The target is an EndoU nuclease domain-containing protein from the bacterium Enterococcus villorum, and the sequence used here may represent a single domain of it.

Target sequence: MLKSVEAGETLAVIEVEEAQAKAVLATEEKAVLTGSPNKLLVEKLPTTKYFQTKNLNHLAGEVKTAKDGKPILTGAHSQHPNFYAKESGIVYEPQGKVVEGMPYEAKVRYKVDGKIVTTKGPLSTVFPDNWNAEKITSEVERIIEMKKTAHVEPGKLTLQGTETGGKFDIEVEMNVKGNGRIELATVYPIVK

Starting minibinder: MEELLRQFTVVMAQIIALMAKEKALGGGGPDAGADRRRLAALRRQLKSIIRQMLDVQIREQDQ

In silico complex, binder last:
């Protein structure tokens, strides 16, 4: 992290942010099973040009009800304290070695009272833990404005770009609405 | 933007119709080769349209 401004936050800053996230969950209304276990953290984050609160909640992880009535966990692409505290019940289990400053694959589970409620279907690709909300959103928005299309299907536009440090690619999925509006759907890093 | 939206709507309808035809015939209808080529062309056209729509949207947001 020799160039922490461009690459992400230092460990000391992350530790302070972790303590603050814990305090937010402990001192505000308790996180309850509503669908967004880290909602209280995410609600404190500024929205951006492309990132509304729903997009930030998706990075933090959302528990939804599938058509068959079963809970499903979606999103969950960051363990940074802007999006995540262990007290939320979301558990990231990295698969293999995690290299500082690099994305990684993780199995992500949601637990309540020590019991697994659901596990995210595919492994999640997780942004480097030292990437805060501002870093993630600014890199994604730069990629959107570069306009390099990787794939197009009816209703969906997929963009891909390399983060500023040249270390990994980010995939950006956007919804193309019937009225022509193009809105952010999900973002995640590419793990080799 | 209005012309781009018109083009988007037409191309989407054509893609949906071809995909529905392929599903109904199990992928083996008499026109399958031509339909695949037409679908590929429509997808290229859709890519161009969506890129242009994004360009317009970004310019409007920057004002």
């Amino acid at each position: 992290m020799l160039k922490s401004v461009e690459a992400g936050e230092t460990l000391a800053v992350i530790e302070v942010e972790e303590a603050q996230a814990k305090a937010v969950l402990a001192t505000e209304e308790k996180a309850v099973l509503t669908g967004s276990p880290n909602k209280l953290l995410v609600e404190k984050l500024p929205t951006t040009k492309y990132f509304q609160t729903k997009n930030l909640n998706h990075l933090a992880g959302e528990v939804k009800t599938a058509k068959d009535g079963k809970p499903i966990l979606t999103g969950a692409h960051s363990q940074h304290p802007n999006f995540y505290a262990k007290e939320s019940g979301i558990v990231y289990e990295p698969q293999g070695k995690v290299v500082e400053g690099m994305p990684y694959e993780a199995k992500v589970r949601y637990k309540v009272d020590g019991k697994i409620v659901t596990t995210k279907g595919p492994l999640s690709t997780v942004f480097p833990d030292n990437w805060n909300a501002e870093k993630i959103t600014s890199e994604v928005e730069r990629i959107i404005e570069m306009k390099k299309t990787a794939h197009v299907e009816p209703g969906k536009l997929t963009l891909q770009g390399t983060e500023t440090g040249g270390k990994f690619d980010i995939e950006v999925e956007m919804n193309v609405k019937g009225n022509g509006r193009i809105e952010l759907a999900t973002v995640y890093p590419i793990v080799k | 933007m209005e012309e781009l939206l018109r083009q988007f709507t037409v191309v989407m309808a054509q893609i949906i119709a071809l995909m529905a035809k392929e599903k109904a015939l199990g992928g083996g209808g008499p026109d399958a080769g031509a339909d695949r080529r037409r679908l590929a062309a429509l997808r290229r056209q859709l890519k161009s349209i969506i890129r242009q729509m994004l360009d317009v949207q970004i310019r409007e947001q920057d004002q």

The site combines strand residues of the target, including V152, E153, L157, V176 and I182, with helical I144 and E145 and loops bearing K49, Y50, K147, P154 and N179. The 63-residue binder meets this surface with two helices. Nothing was tested in the laboratory, so all structures and effects on binding are predictions. Each trial makes one or more swaps in the parent sequence, the best design up to that point.

## Trial 1: F8Y/M19R

Both swaps lie in the binder's first helix, where F8 rests against target V176 and M19 has no lasting contact. The variant comes out far ahead in the prediction and becomes the parent sequence. Y8 keeps the V176 contact and hydrogen-bonds to the backbone of target G155, while R19 only grazes target E153. The added hydroxyl plausibly anchors the ring, although the credit cannot be divided between the swaps.

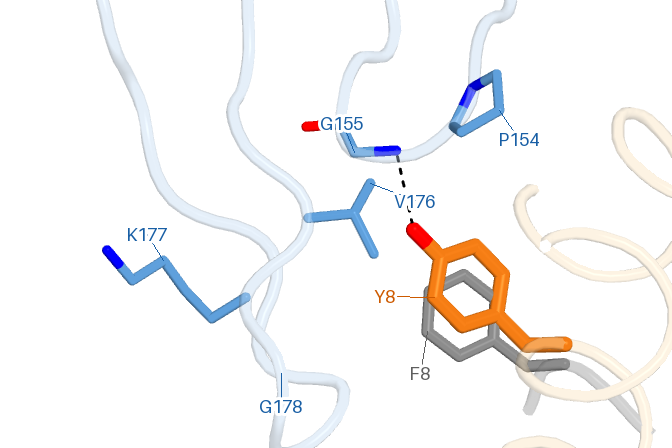
F8Y, with the old side chain gray, the new one orange and target residues, including G155 and V176, blue. In every panel, a dashed line is a polar contact in that particular model; the description keeps to bonds found in a majority of the models.

## Trial 2: Q57R

Binder Q57, in the second helix, lies against target I182 and hydrogen-bonds to its backbone. The calculation strongly disfavors arginine, and the parent sequence stands. No reliable bound arrangement emerges, perhaps because the longer, charged side chain cannot reproduce the amide's fit to the backbone.

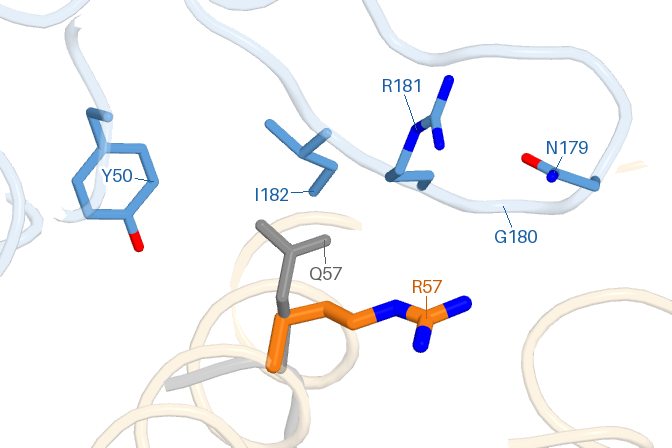
Q57R laid onto the parent's pose, near target Y50 and I182.

## Trial 3: L54H

L54, in the binder's second helix, sits among target I144, K147 and I182. Histidine falls far behind in the prediction and is dropped. The binder cannot be placed with confidence, and a polar ring is probably a poor match for these aliphatic surroundings.

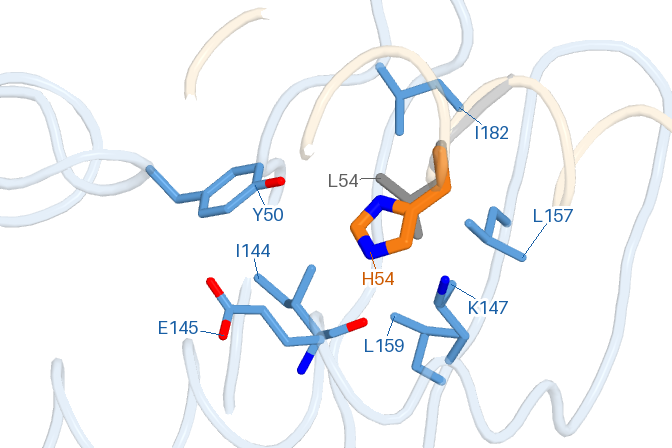
L54H laid onto the parent's pose, among target I144, K147 and I182.

## Trial 4: R43Y

Earlier in the second helix, binder R43 only brushes target H151, V152 and E153. Tyrosine is favored by the calculation and joins the parent sequence. Y43 lies against V152 and E153 and hydrogen-bonds to the latter. Its ring likely offers a broader, firmer packing surface than flexible arginine.

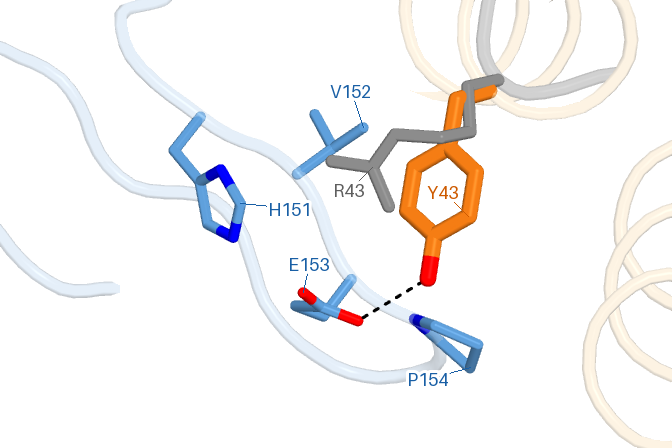
R43Y beside target H151, V152, E153 and P154.

## Trial 5: Q57Y

Tyrosine replaces the binder glutamine that bonds to the backbone of target I182. This variant comes out behind in the prediction and is set aside. Y57 touches target Y50, M174 and I182, but the backbone bond is gone. So are the parent's salt bridge from R19 and hydrogen bond from Y43, both to target E153. Extra packing apparently does not repay these losses.

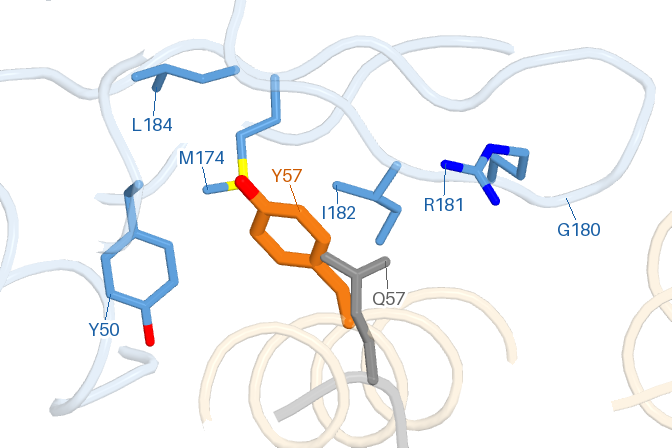
Q57Y with target Y50, M174 and I182.

## Trial 6: Y43R/L46K

Binder Y43 contacts target V152 and E153, and L46, a turn away, covers both of these and P154. The pair is heavily disfavored by the calculation, so Y43 and L46 stay. No dependable complex is obtained. Reversing trial 4 should cost something, but the larger setback suggests that lysine also suits this patch poorly, despite the nearby negative charge.

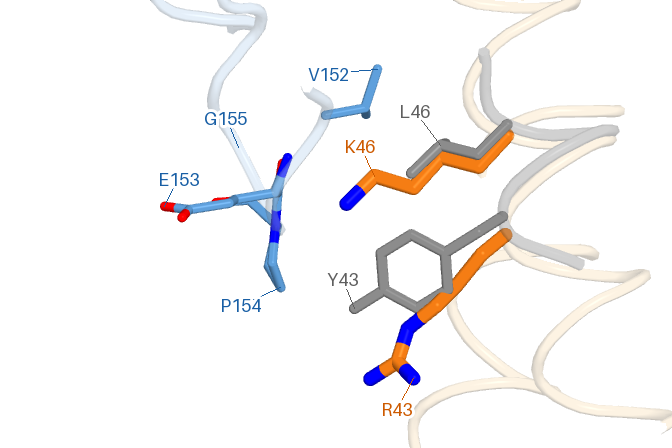
Y43R/L46K near target V152, E153 and P154.

## Trial 7: I15F/D55T

In the binder's first helix I15 touches target P154, and in the second D55 forms a salt bridge with target K147. The prediction is about level, and the parent sequence is retained. F15 has no persistent partner, but binder I16 now reaches P154, and T55 still touches K147. The salt bridge may be dispensable, unless other changes mask its loss.

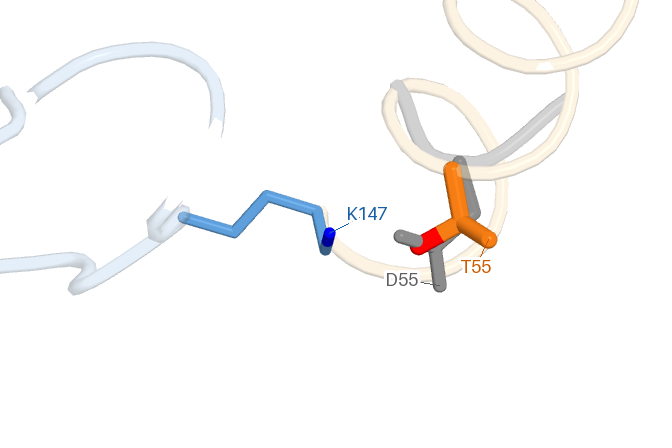
D55T beside target K147.

## Trial 8: L5T/L46I

Near the binder's N terminus, L5 meets target N179, while L46 spans target V152 to P154. The calculation disfavors the variant, and neither swap is kept. T5 touches target N179 and G180, but I46 loses steady contact, and the polar bonds from binder R19 and Y43 to E153 disappear. Isoleucine branches nearer the backbone and may lack leucine's reach, though T5 could also contribute.

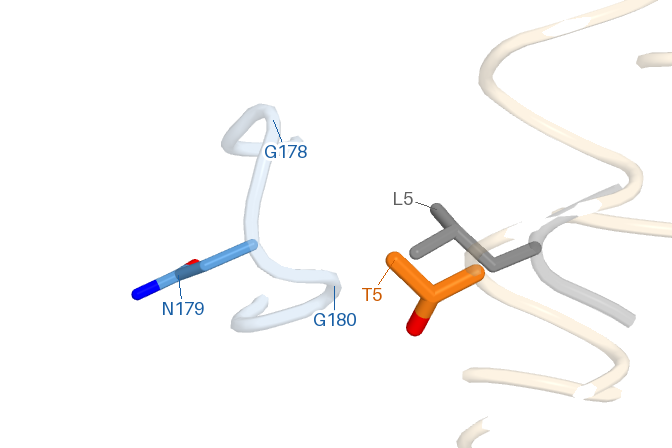
L5T beside target G178, N179 and G180.

## Trial 9: L5Y/L54K

Two binder leucines change: L5, next to target N179, and L54, amid target I144, K147 and I182. The prediction puts the variant far behind, and it is discarded. Its position on the target is uncertain. Burying a charge near K147 is a likely penalty, in keeping with trial 3, but the tyrosine's share is unknown.

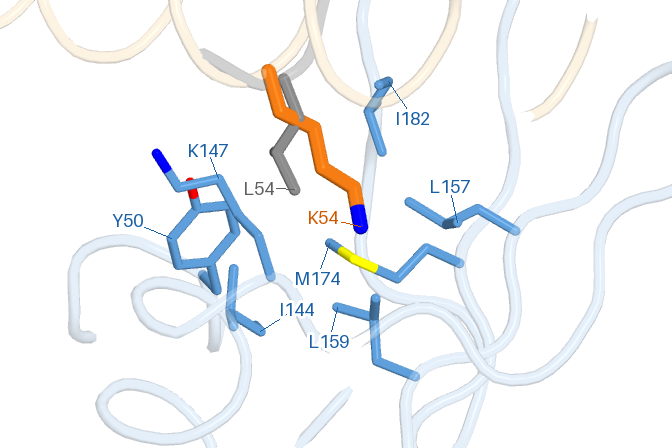
L54K laid onto the parent's pose, among target I144, K147 and I182.

## Trial 10: I15P/I58E

Binder I15 contacts target P154, and I58, late in the second helix, leans on target E145 and K147. Together the swaps are disfavored by the calculation and are not carried forward. P15 still touches P154. E58 forms a salt bridge with target K49 and a hydrogen bond with target Y50, while binder Q61 loses its own bond to Y50. Repulsion between E58 and E145, or helix distortion by proline, could outweigh the gains.

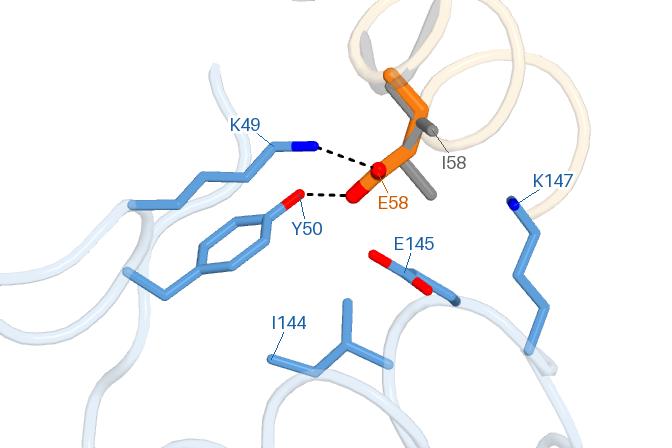
I58E with target K49, Y50, E145 and K147.

## Trial 11: L54D/Q57V

Binder L54 and Q57 both contact target I182, with Q57 also bonding to its backbone. This variant trails far behind in the prediction, leaving the parent sequence unchanged. No trustworthy contacts can be read. Aspartate would put a charge in a hydrophobic spot and valine has no side-chain hydrogen bond to offer, so either could be responsible.

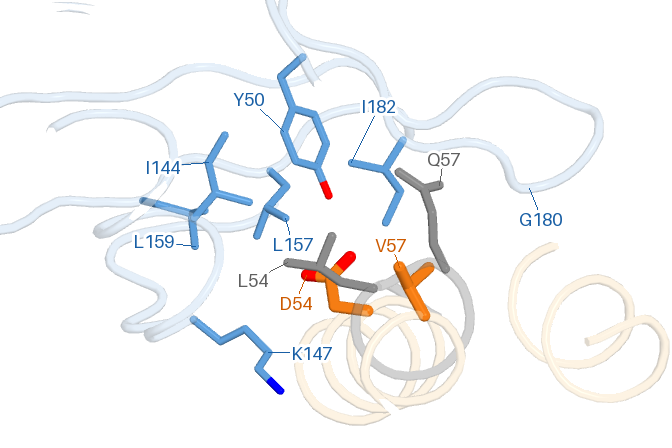
L54D/Q57V laid onto the parent's pose, near target I144, K147 and I182.

## Trial 12: R19N/L54V

Binder R19 pairs with the charge of target E153, and L54 nestles against target I144, K147 and I182. The calculation disfavors the swaps by a wide margin, and both are dropped. The binding mode is unresolved. Valine may be too short to fill leucine's space, and neutral asparagine cannot keep the salt bridge.

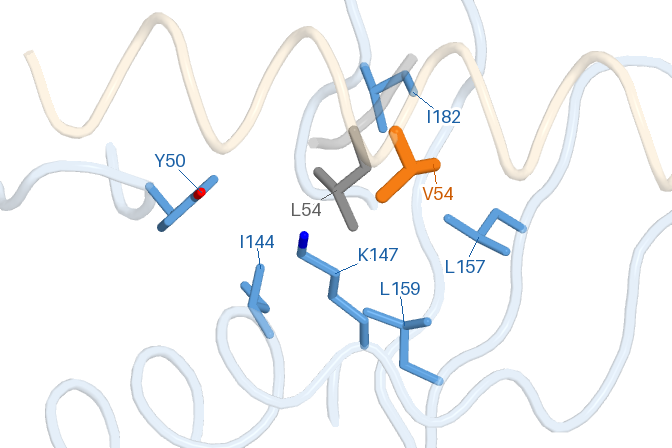
L54V among target I144, K147 and I182.

## Trial 13: I15V/I50T

Binder I15 borders target P154, while I50, in the middle of the second helix, covers target V152, L157 and V176. The result is far behind in the prediction, so the parent sequence remains. No convincing placement is found. A smaller, polar threonine on three hydrophobic residues seems the likelier cause, although it is not tested alone.

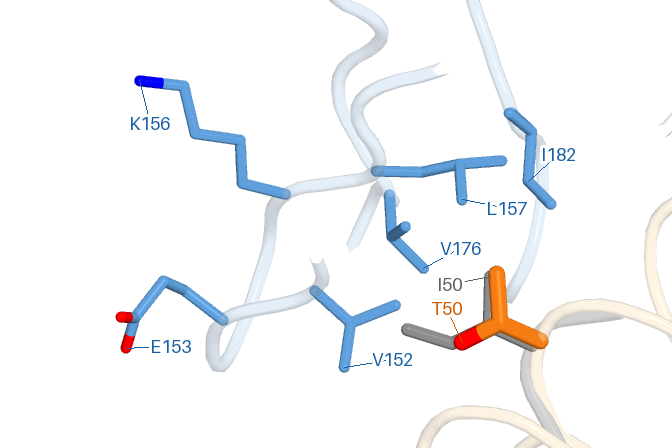
I50T laid onto the parent's pose, against target V152, L157 and V176.

## Trial 14: M53Y/Q57I

On the second helix, binder M53 lies over target G180, a turn from the bond between Q57 and target I182. The variant is strongly disfavored by the calculation and is not kept. Its bound geometry is unreliable. Like the other replacements for Q57, isoleucine presumably forfeits the backbone bond, and the bulky tyrosine may add crowding.

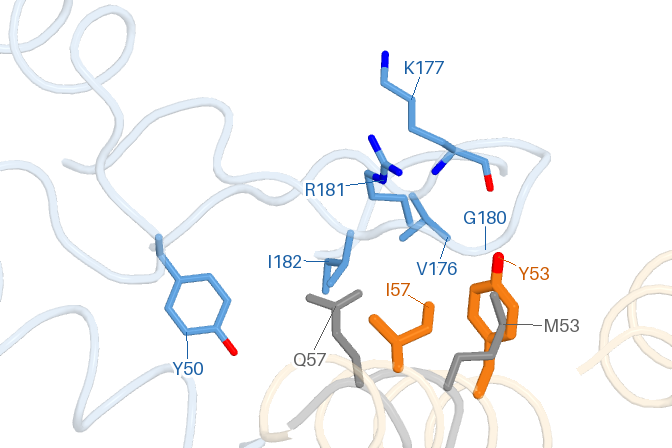
M53Y/Q57I near target V176, G180 and I182.

## Trial 15: L5I/M12A

In the first helix, binder L5 touches target N179 and M12 touches target P154. The pair comes out ahead in the prediction and enters the parent sequence. I5 reaches target G180 as well as N179, A12 keeps the P154 contact, and binder I16 joins it there. Small, helix-favoring alanine may let the helix settle against the loop, but either swap could supply the gain.

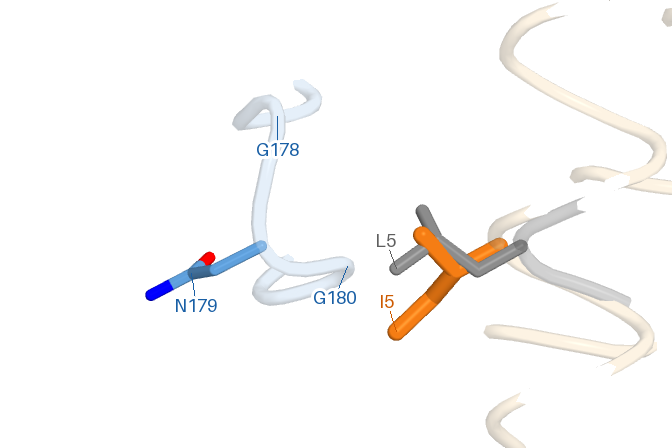
L5I beside target G178, N179 and G180.

## Trial 16: M53W/D62P

Binder M53 rests on target G180. Near the C terminus, D62 forms a salt bridge with target K49 but also sits close to the like-charged target E145. The calculation disfavors this variant, and the parent sequence holds. W53 spreads over target V176, K177, G180 and I182, yet P62 makes no stable contact and binder Q61 lets go of target K49 and Y50. Proline may disturb the helix end, which leaves the tryptophan's own effect unclear.

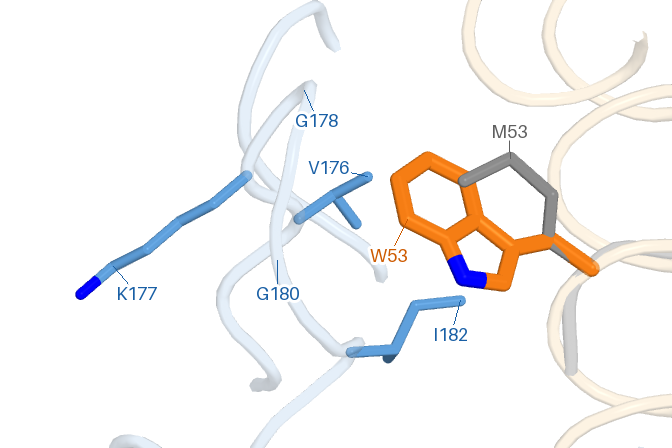
M53W with target V176, K177, G180 and I182.

The best design overall is that of trial 15. It carries L5I/F8Y/M12A/M19R/R43Y, has a confidently modelled interface and comes out far ahead of the start in the prediction.

Final sequence: MEELIRQYTVVAAQIIALRAKEKALGGGGPDAGADRRRLAALYRQLKSIIRQMLDVQIREQDQ

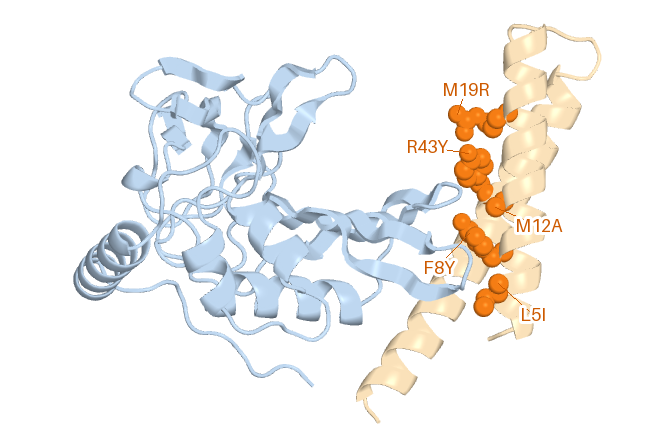
The final complex, with the target pale blue, the binder pale orange and side chains that differ from the start as orange spheres.

Against this target, the predictions favor a hydrophobic stripe along the binder's second helix: L46 on target V152 and P154, I50 on target V152, L157 and V176, and L54 between target I144 and I182. Beside it they favor glutamine at position 57, bonded to the target backbone. Single swaps support L54 and Q57, whereas the case for L46 and I50 rests on paired swaps.

Around this core, the favored design has binder Y8 and Y43, each combining packing with a hydrogen bond, R19 opposite target E153, and I5 and a small A12 against the target's loops. The predictions argue against polar, charged or shorter side chains in the stripe, against trading the Q57 backbone bond for bulk and, more tentatively, against proline in either helix or another acidic residue near target E145.